The starting design is a helical minibinder of 93 residues, and modelling finds no definite way for it to sit on its target, a DUF664 domain-containing protein from Flavobacteriales.

Target sequence: MKDFLNDIFEYHYFYNQKLVAEFETHQEKIPQSTFNLFCHCLNAHQIWNARILKEEKFEVHQLHHLKDLPQLIDKNHAKTLQIIKEFDLAQVIPYQNSKGKSFSNSIRDILYHIANHYTHHKGQIVADFRRNKIEPLVTDYIFYKRDN

Starting binder sequence: QNYTAAELERIYELNKMYAGNPEMRKQMRAQGQGADDDDDDVPTDEELKAKLARLKALIEKVKAGQKLTPQELEFAGSMAGLALMVEQFLKSQ

Predicted complex (target, then binder):
């Protein structure tokens, strides 16, 4: 299980780096809403890591300057690898939303949610690239595994 | 990543505008994408007030020539991110 999760997050880390390069190259063609969606993915990743590690959480819709995203990507990735290495994946994490509603989920389910959330929105981001005549990244997991 | 007092003051004013305008917050949430995992995760007025007080304390710390801790830098970064979101919303009006 831990090796599988490491592979999944290496896949997302690889494409997060590629996406930063695409935003840097095609800033003028890419809509602001597409960039905001990428910020949302990275915020959600940080928030779930912070819930497990009991650290300060981002706001889910906050924005970042493009120049600051590589450091955020690296920090999110390092924190997730730490969680996979050091925690029992069956451990249940209690947390609350901003309205004080209580929830709990296993670390395994939280990590799968992060990966699934990335996949959902990266599909939207790649579709936006295509609509704006930017050559779309091939982000399918199985194609990534053929080359890696 | 360090902040000047002037940068923190701008971040503070934008966050104060956000905190003081429930209708703007509602409109910004309606325009947001990917809030599907915490649709009810809306900060209370009390939480926003506490964040403003904490940010004001950081402004005074920087004015006194003191460095921010890593936790303080992360908090300031979150408030800066919210300020960018407010700026973008205002430009779209």
């Amino acid at each position: 299980m831990k090796d599988f999760l490491n592979d999944i997050f290496e896949y997302h880390y690889f494409y997060n780096q590629k996406l930063v390069a695409e935003f840097e190259t095609h800033q003028e063609k890419i809509p602001q809403s597409t960039f905001n969606l990428f910020c949302h993915c990275l915020n959600a990743h940080q928030i779930w890591n912070a819930r497990i590690l009991k650290e300060e959480k981002f706001e889910v819709h906050q924005l970042h300057h493009l120049k600051d995203l590589p450091q955020l990507i690296d920090k999110n990735h390092a924190k997730t690898l730490q969680i996979i290495k050091e925690f029992d994946l069956a451990q249940v994490i209690p947390y609350q939303n901003s309205k004080g509603k209580s929830f709990s989920n296993s670390i395994r389910d939280i990590l799968y949610h992060i990966a699934n959330h990335y996949t959902h929105h990266k599909g939207q981001i790649v579709a936006d690239f295509r609509r704006n005549k930017i050559e779309p990244l091939v982000t399918d997991y199985i194609f990534y595994k053929r080359d890696n | 990543q360090n902040y000047t007092a002037a940068e923190l003051e701008r971040i503070y004013e934008l966050n104060k505008m956000y905190a003081g305008n429930p209708e703007m917050r509602k409109q910004m949430r309606a325009q947001g994408q990917g809030a599907d995992d915490d649709d009810d995760d809306v900060p209370t007025d009390e939480e926003l007030k506490a964040k403003l007080a904490r940010l004001k304390a950081l402004i005074e710390k920087v004015k006194a020539g003191q460095k921010l801790t890593p936790q303080e830098l992360e908090f300031a970064g979150s408030m800066a991110g919210l300020a960018l979101m407010v700026e973008q919303f205002l430009k779209s009006q």

Every structure and every effect on binding described here is computed, not measured. Each design is built from, and compared with, the best one so far, called the parent sequence.

The Glu47 to Gln design parallels the parent sequence in predicted binding. This replacement removes a negative charge from binder helix 4, but the glutamine makes no lasting contact with the target, and the parent stays as it is.

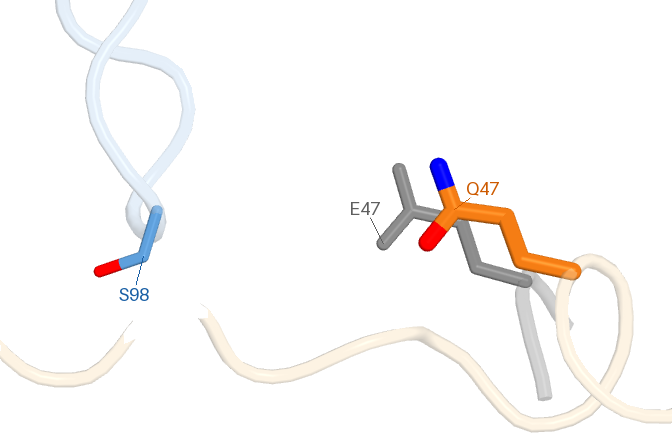
Binder Glu47 to Gln, with the old side chain in gray, the new one in orange and target Ser98 in blue. Only one of the repeated predictions is pictured each time, with dashes for its possible hydrogen bonds; the description keeps to bonds found in a majority of the models.

With Asp37 to Leu and Gly81 to Ala, the binder is predicted to hold the target less tightly. Both add nonpolar surface, in helices 3 and 5 respectively, but without a reliable pose no contact explains the loss.

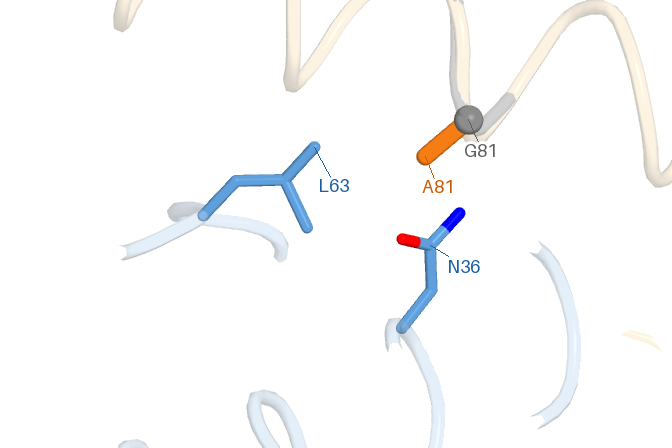
Binder Gly81 to Ala, overlaid on the new pose, with target Asn36 and Leu63.

Here Gln1 to Trp, Gly34 to Tyr and Asp40 to Glu are examined. Computed binding is diminished. Two loop positions gain aromatic rings and an acid in helix 3 grows longer, yet the binder's placement remains uncertain.

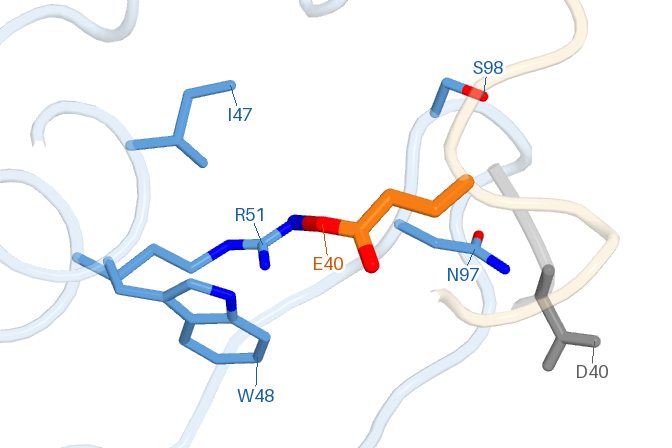
Binder Asp40 to Glu, overlaid on the new pose, with target Trp48, Arg51, Asn97 and Ser98.

After Asp37 to Ile and Gly81 to Gln, predicted binding deteriorates. This pair of positions again fares poorly, suggesting that at least one dislikes such changes, although no dependable pose shows which.

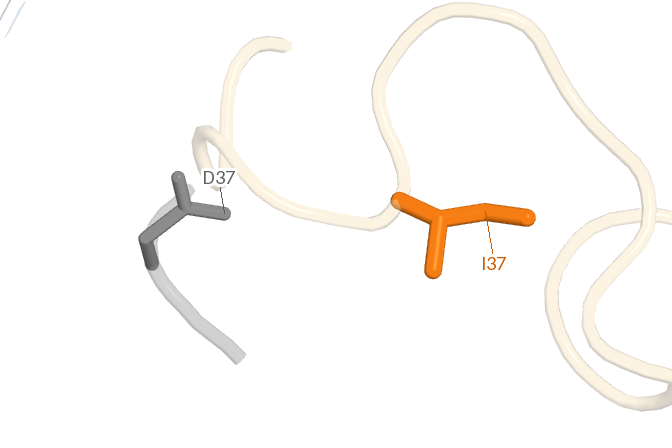
Binder Asp37 to Ile, overlaid on the new pose, with no target residue near enough to draw.

The Leu84 to His design underperforms the parent sequence in modelled binding. Its contacts are unresolved, but a lone replacement permits an inference: this site in helix 5 may prefer an aliphatic side chain to a polar ring.

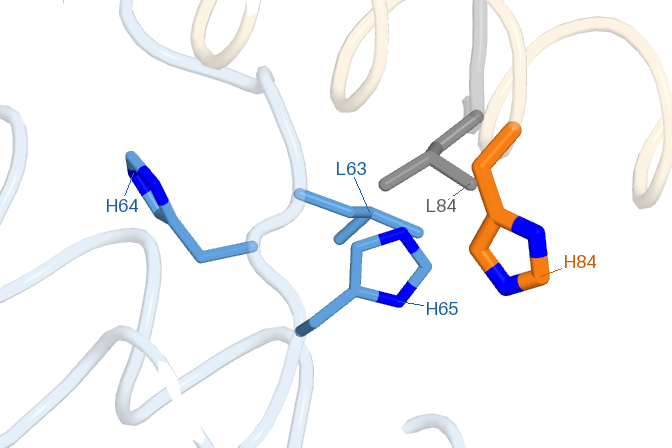
Binder Leu84 to His, with target Leu63, His64 and His65.

With Arg54 to Val, Leu82 to Pro and Leu84 to Arg, the binder is expected to bind less tightly. Helix 4 loses a charge, while helix 5 trades leucines for a charged residue and a helix breaker. No clear pose emerges to identify the cause.

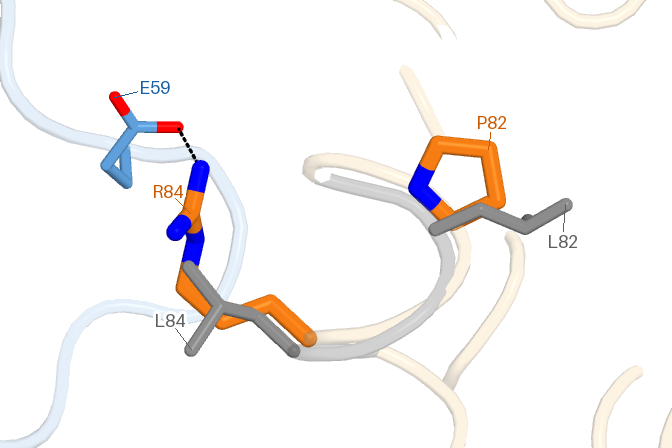
Binder Leu84 to Arg and Leu82 to Pro, overlaid on the new pose, with target Glu59.

Next comes Asp38 to Asn, which leaves predicted binding essentially unaffected. The amide keeps the shape of this helix 3 side chain while removing its charge, and the binder still finds no settled position.

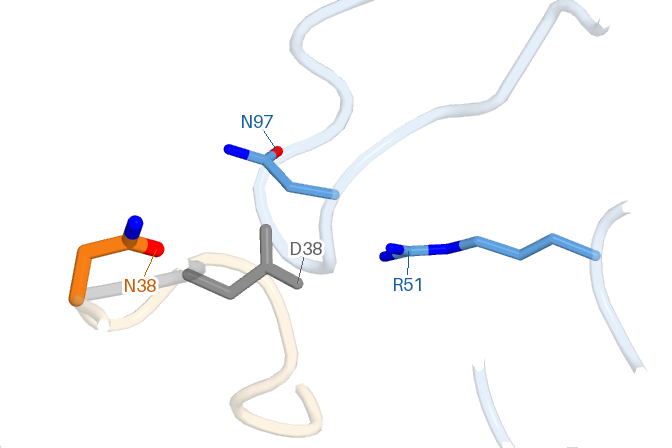
Binder Asp38 to Asn, with target Arg51 and Asn97.

After Ala35 to His, Asp38 to Gln and Asp40 to His, computed binding remains comparable. Helix 3 becomes less acidic and the preceding loop more polar, without defining how the proteins meet.

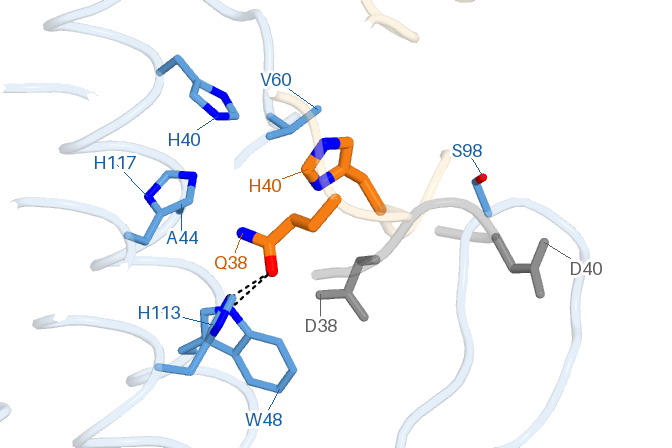
Binder Asp40 to His and Asp38 to Gln, overlaid on the new pose, with target His40, Trp48, Val60 and His117.

The design carrying Gln1 to Leu, Asp41 to Ser and Glu74 to Lys falls below the parent sequence in predicted binding. It makes the N-terminus more hydrophobic, removes an acid from helix 3 and reverses a charge in helix 5. The pose is too uncertain to assign blame.

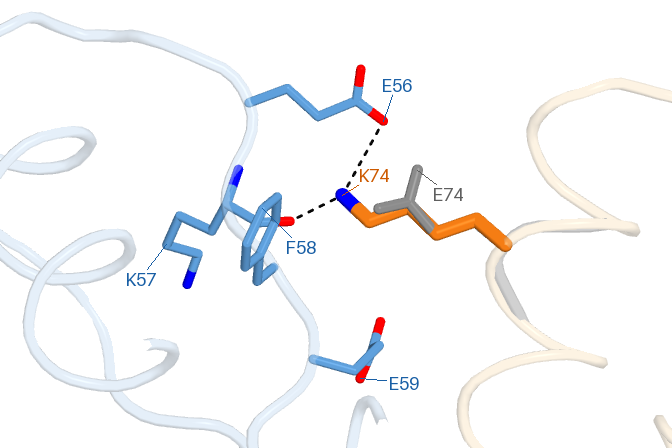
Binder Glu74 to Lys, overlaid on the new pose, with target Glu56, Lys57, Phe58 and Glu59.

With Asp37 to Thr and Asp40 to Ala, the binder is predicted to bind about as tightly. In helix 3, Thr37 has no consistent partner, while the Ala40 backbone hydrogen bonds to target Ser98. Such a bond needs no particular side chain, and here brings no evident advantage.

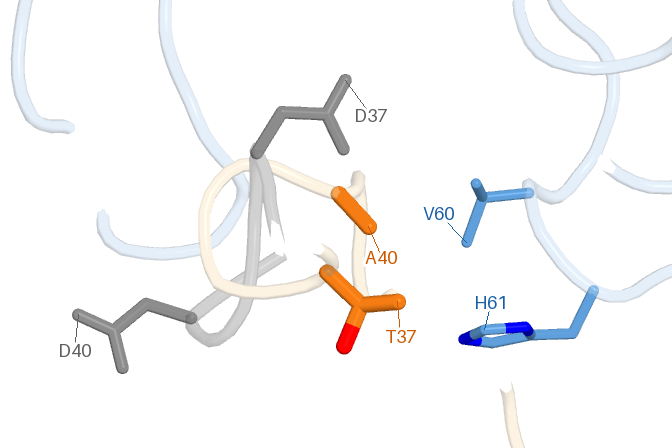
Binder Asp40 to Ala and Asp37 to Thr, overlaid on the new pose, with target Val60 and His61.

Now consider Asp40 to Glu alone. Modelled binding is little changed. The longer acid rests against target Asn97, and its backbone hydrogen bonds with target Ser98. Plausible contacts do not guarantee a gain, and the starting design remains the parent sequence.

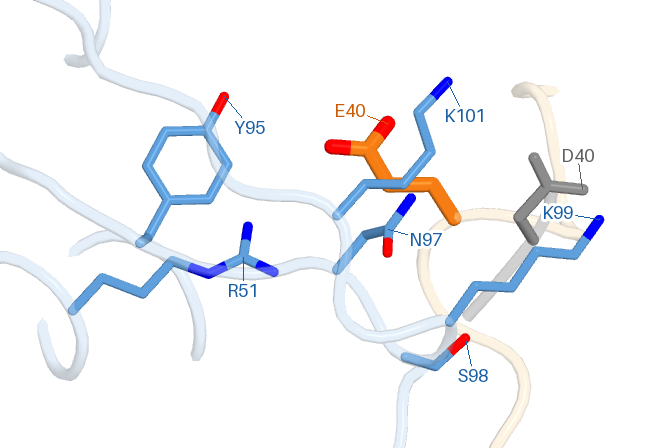
Binder Asp40 to Glu, with target Arg51, Asn97, Ser98 and Lys99.

After Glu74 to Pro and Gly81 to Ala, predicted binding weakens. Both lie in helix 5, and proline, which cannot donate a backbone hydrogen bond, may distort that helix. With no trustworthy pose, the contacts cannot confirm this, and neither replacement is kept.

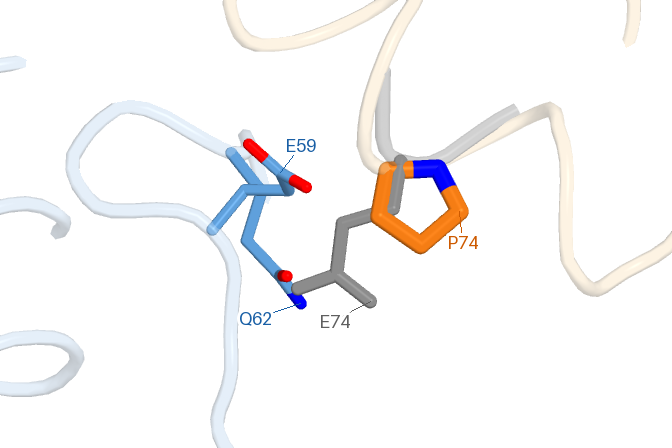
Binder Glu74 to Pro, overlaid on the new pose, with target Glu59 and Gln62.

The design combining Gln33 to Phe, Asp40 to Glu and Glu47 to Gln far outperforms the parent sequence in predicted binding. Where the parent has no definite pose, binder loop residue Phe33 now lies against target Gln32. In binder helix 4, Gln47 contacts target Ser98 and hydrogen bonds to its backbone, while Glu40 in helix 3 has no persistent partner in this model.

Neither Glu40 nor Gln47 helps alone, so the broad packing face of Phe33 is a tempting explanation. It is not tested separately, however, and the replacements may depend on one another. All three enter the new parent sequence.

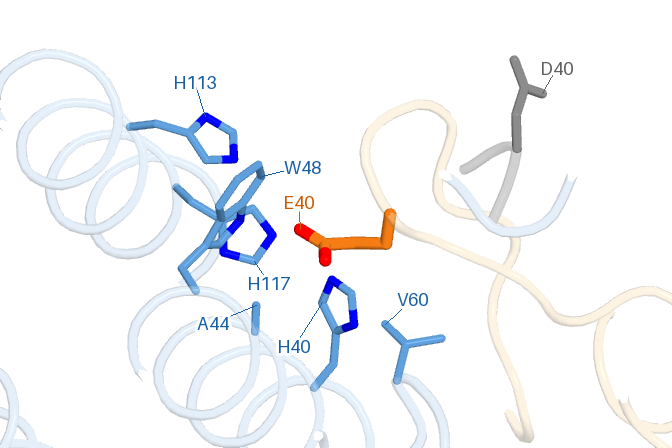
Binder Asp40 to Glu, overlaid on the new pose, with target His40, Trp48, Val60 and His117.

With Arg54 to Val, Ser78 to Gln and Gln88 to Met, the binder is predicted to bind far less tightly. In the parent, Arg54 of helix 4 forms a salt bridge with target Glu56. In helix 5, Ser78 hydrogen bonds to target Gln62, and Gln88 rests against target Leu63. Once all three are replaced, the binder no longer has a well-defined position.

Valine cannot form the salt bridge, glutamine may be too long for the space that serine occupies, and methionine lacks the amide it replaces. Any of these could contribute, and the design does not separate them. The parent sequence is retained.

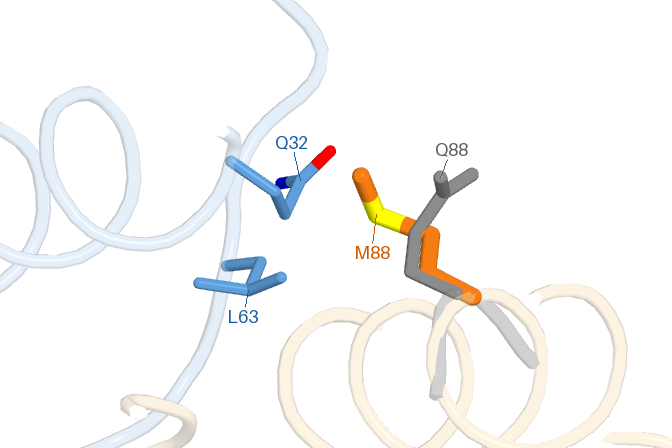
Binder Gln88 to Met, overlaid on the parent's pose, with target Gln32 and Leu63.

Here Ala35 to Leu and Asp37 to Glu are examined. Computed binding is enhanced. In the binder loop before helix 3, Ala35 only grazes target His61. Leu35 reaches further and packs against target His40, while its backbone hydrogen bonds to target His61. At binder position 37, neither the old acid nor the new one holds a regular contact in this comparison.

The contacts suggest that leucine supplies useful nonpolar surface against a histidine ring, but the two replacements arrive together, so the gain belongs to the pair. Both are carried into the parent sequence.

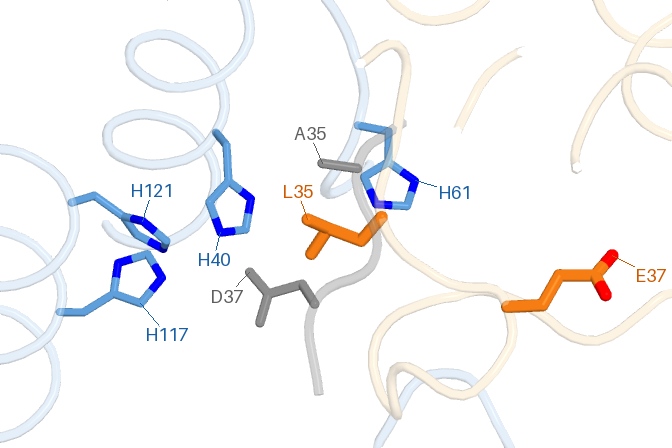
Binder Ala35 to Leu and Asp37 to Glu, with target His40, His61, His117 and His121.

After Glu74 to Phe, predicted binding improves. The glutamate in binder helix 5 forms a salt bridge with target Lys75, but also lies against target Glu56, a like charge. Phenylalanine instead spreads across Glu56, Lys57 and Phe58 of a target loop. The bridge to Lys75 disappears, and so does the one between binder Arg54 and target Glu56.

Because this is a single replacement, the gain can be assigned to it. A reasonable inference is that broad packing by the ring, perhaps with relief of charge repulsion, outweighs the lost ion pairs. Salt bridges on a protein surface often contribute little, since water already solvates their charges well. Phe74 joins the parent sequence.

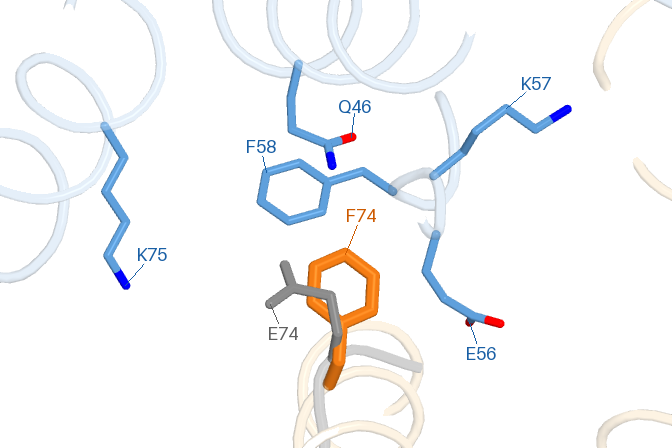
Binder Glu74 to Phe, with target Glu56, Lys57, Phe58 and Lys75.

The design with Glu37 to Asp and Phe74 to Met underperforms the parent sequence in modelled binding. In the current parent, binder Glu37 hydrogen bonds to target His121, whereas aspartate, one methylene shorter, finds no lasting partner. Binder Met74 still meets target Glu56 and Phe58, but no longer Lys57. Elsewhere, binder Leu82 loses its packing against target His61, and binder Arg54 regains its salt bridge with target Glu56.

The restored bridge evidently does not compensate. The loss may reflect shorter reach at position 37, a flexible chain in place of a flat ring at position 74, or both. Neither replacement is kept.

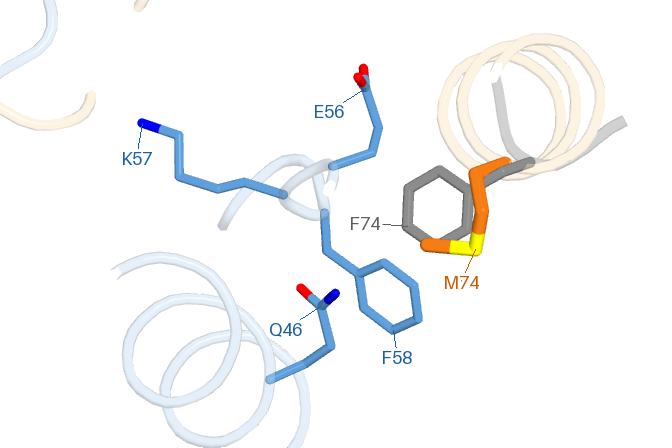
Binder Phe74 to Met, with target Gln46, Glu56, Lys57 and Phe58.

With Phe33 to Thr, Ser78 to Ile and Gly81 to Met, the binder is expected to hold the target much less tightly. In the parent, Phe33 lies against target Gln32, Ser78 hydrogen bonds to target Gln62, and Gly81 makes a backbone-to-backbone hydrogen bond with target Leu63. The altered binder adopts a different pose. Its Thr33 merely brushes target Trp48, Ile78 meets target Thr119 and Lys122, and Met81 rests on target Ile8 and Tyr11.

Isoleucine has no hydroxyl to offer, and a long side chain at position 81 may prevent the close approach of the two backbones. Losing the ring at position 33 could matter as well, so no single cause is established. The design is set aside.

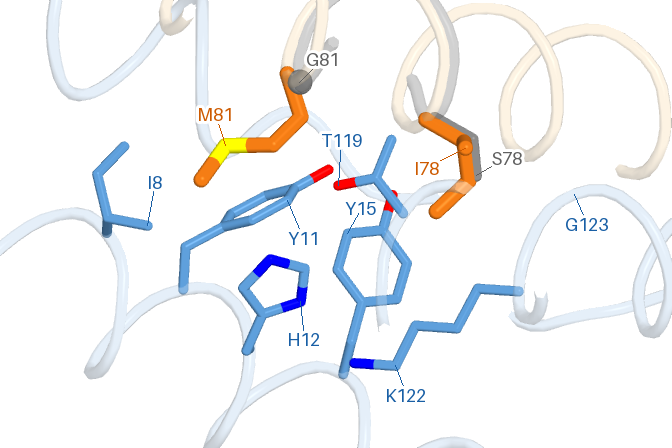
Binder Ser78 to Ile and Gly81 to Met, overlaid on the new pose, with target Ile8, Tyr11, Thr119 and Lys122.

The best design overall carries Gln33 to Phe, Ala35 to Leu, Asp37 to Glu, Asp40 to Glu, Glu47 to Gln and Glu74 to Phe. It is predicted to bind far better than the starting design, and its interface is modelled with confidence.

Final binder sequence: QNYTAAELERIYELNKMYAGNPEMRKQMRAQGFGLDEDDEDVPTDEQLKAKLARLKALIEKVKAGQKLTPQELFFAGSMAGLALMVEQFLKSQ

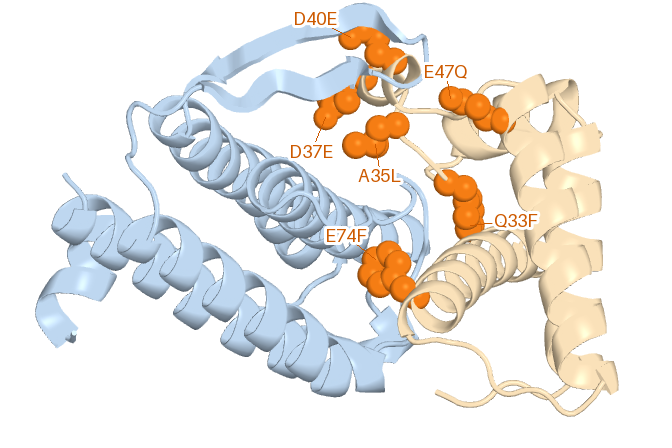
The whole final complex, with the target in pale blue, the binder in pale orange and the side chains that differ from the start as orange spheres.

The predictions favor a binder that lays helix 5 along the target loop running from Glu56 to His65. The clearest preference is for an aromatic ring at binder position 74, against target Glu56, Lys57 and Phe58. Further along, the best design keeps a small polar Ser78 for target Gln62 and a Gly81 that meets the backbone of target Leu63. Nonpolar binder residues Met79, Leu82, Leu84 and Met85 pack around these hydrogen bonds.

A second patch comes from binder positions 32 to 47. Here the predictions favor large hydrophobic side chains at 33 and 35, facing target Gln32 and His40, and an acid at 37 long enough to reach target His121, although each is supported only in combination. Binder Asp41 pairs with target Arg51, while the Glu40 backbone and the Gln47 amide hydrogen bond with target Ser98.

On this evidence, it is best to avoid added bulk at binder positions 78 and 81, proline in helix 5, and polar or charged side chains at 84. Every design with such a change is predicted to bind worse, though only His84 is tested alone.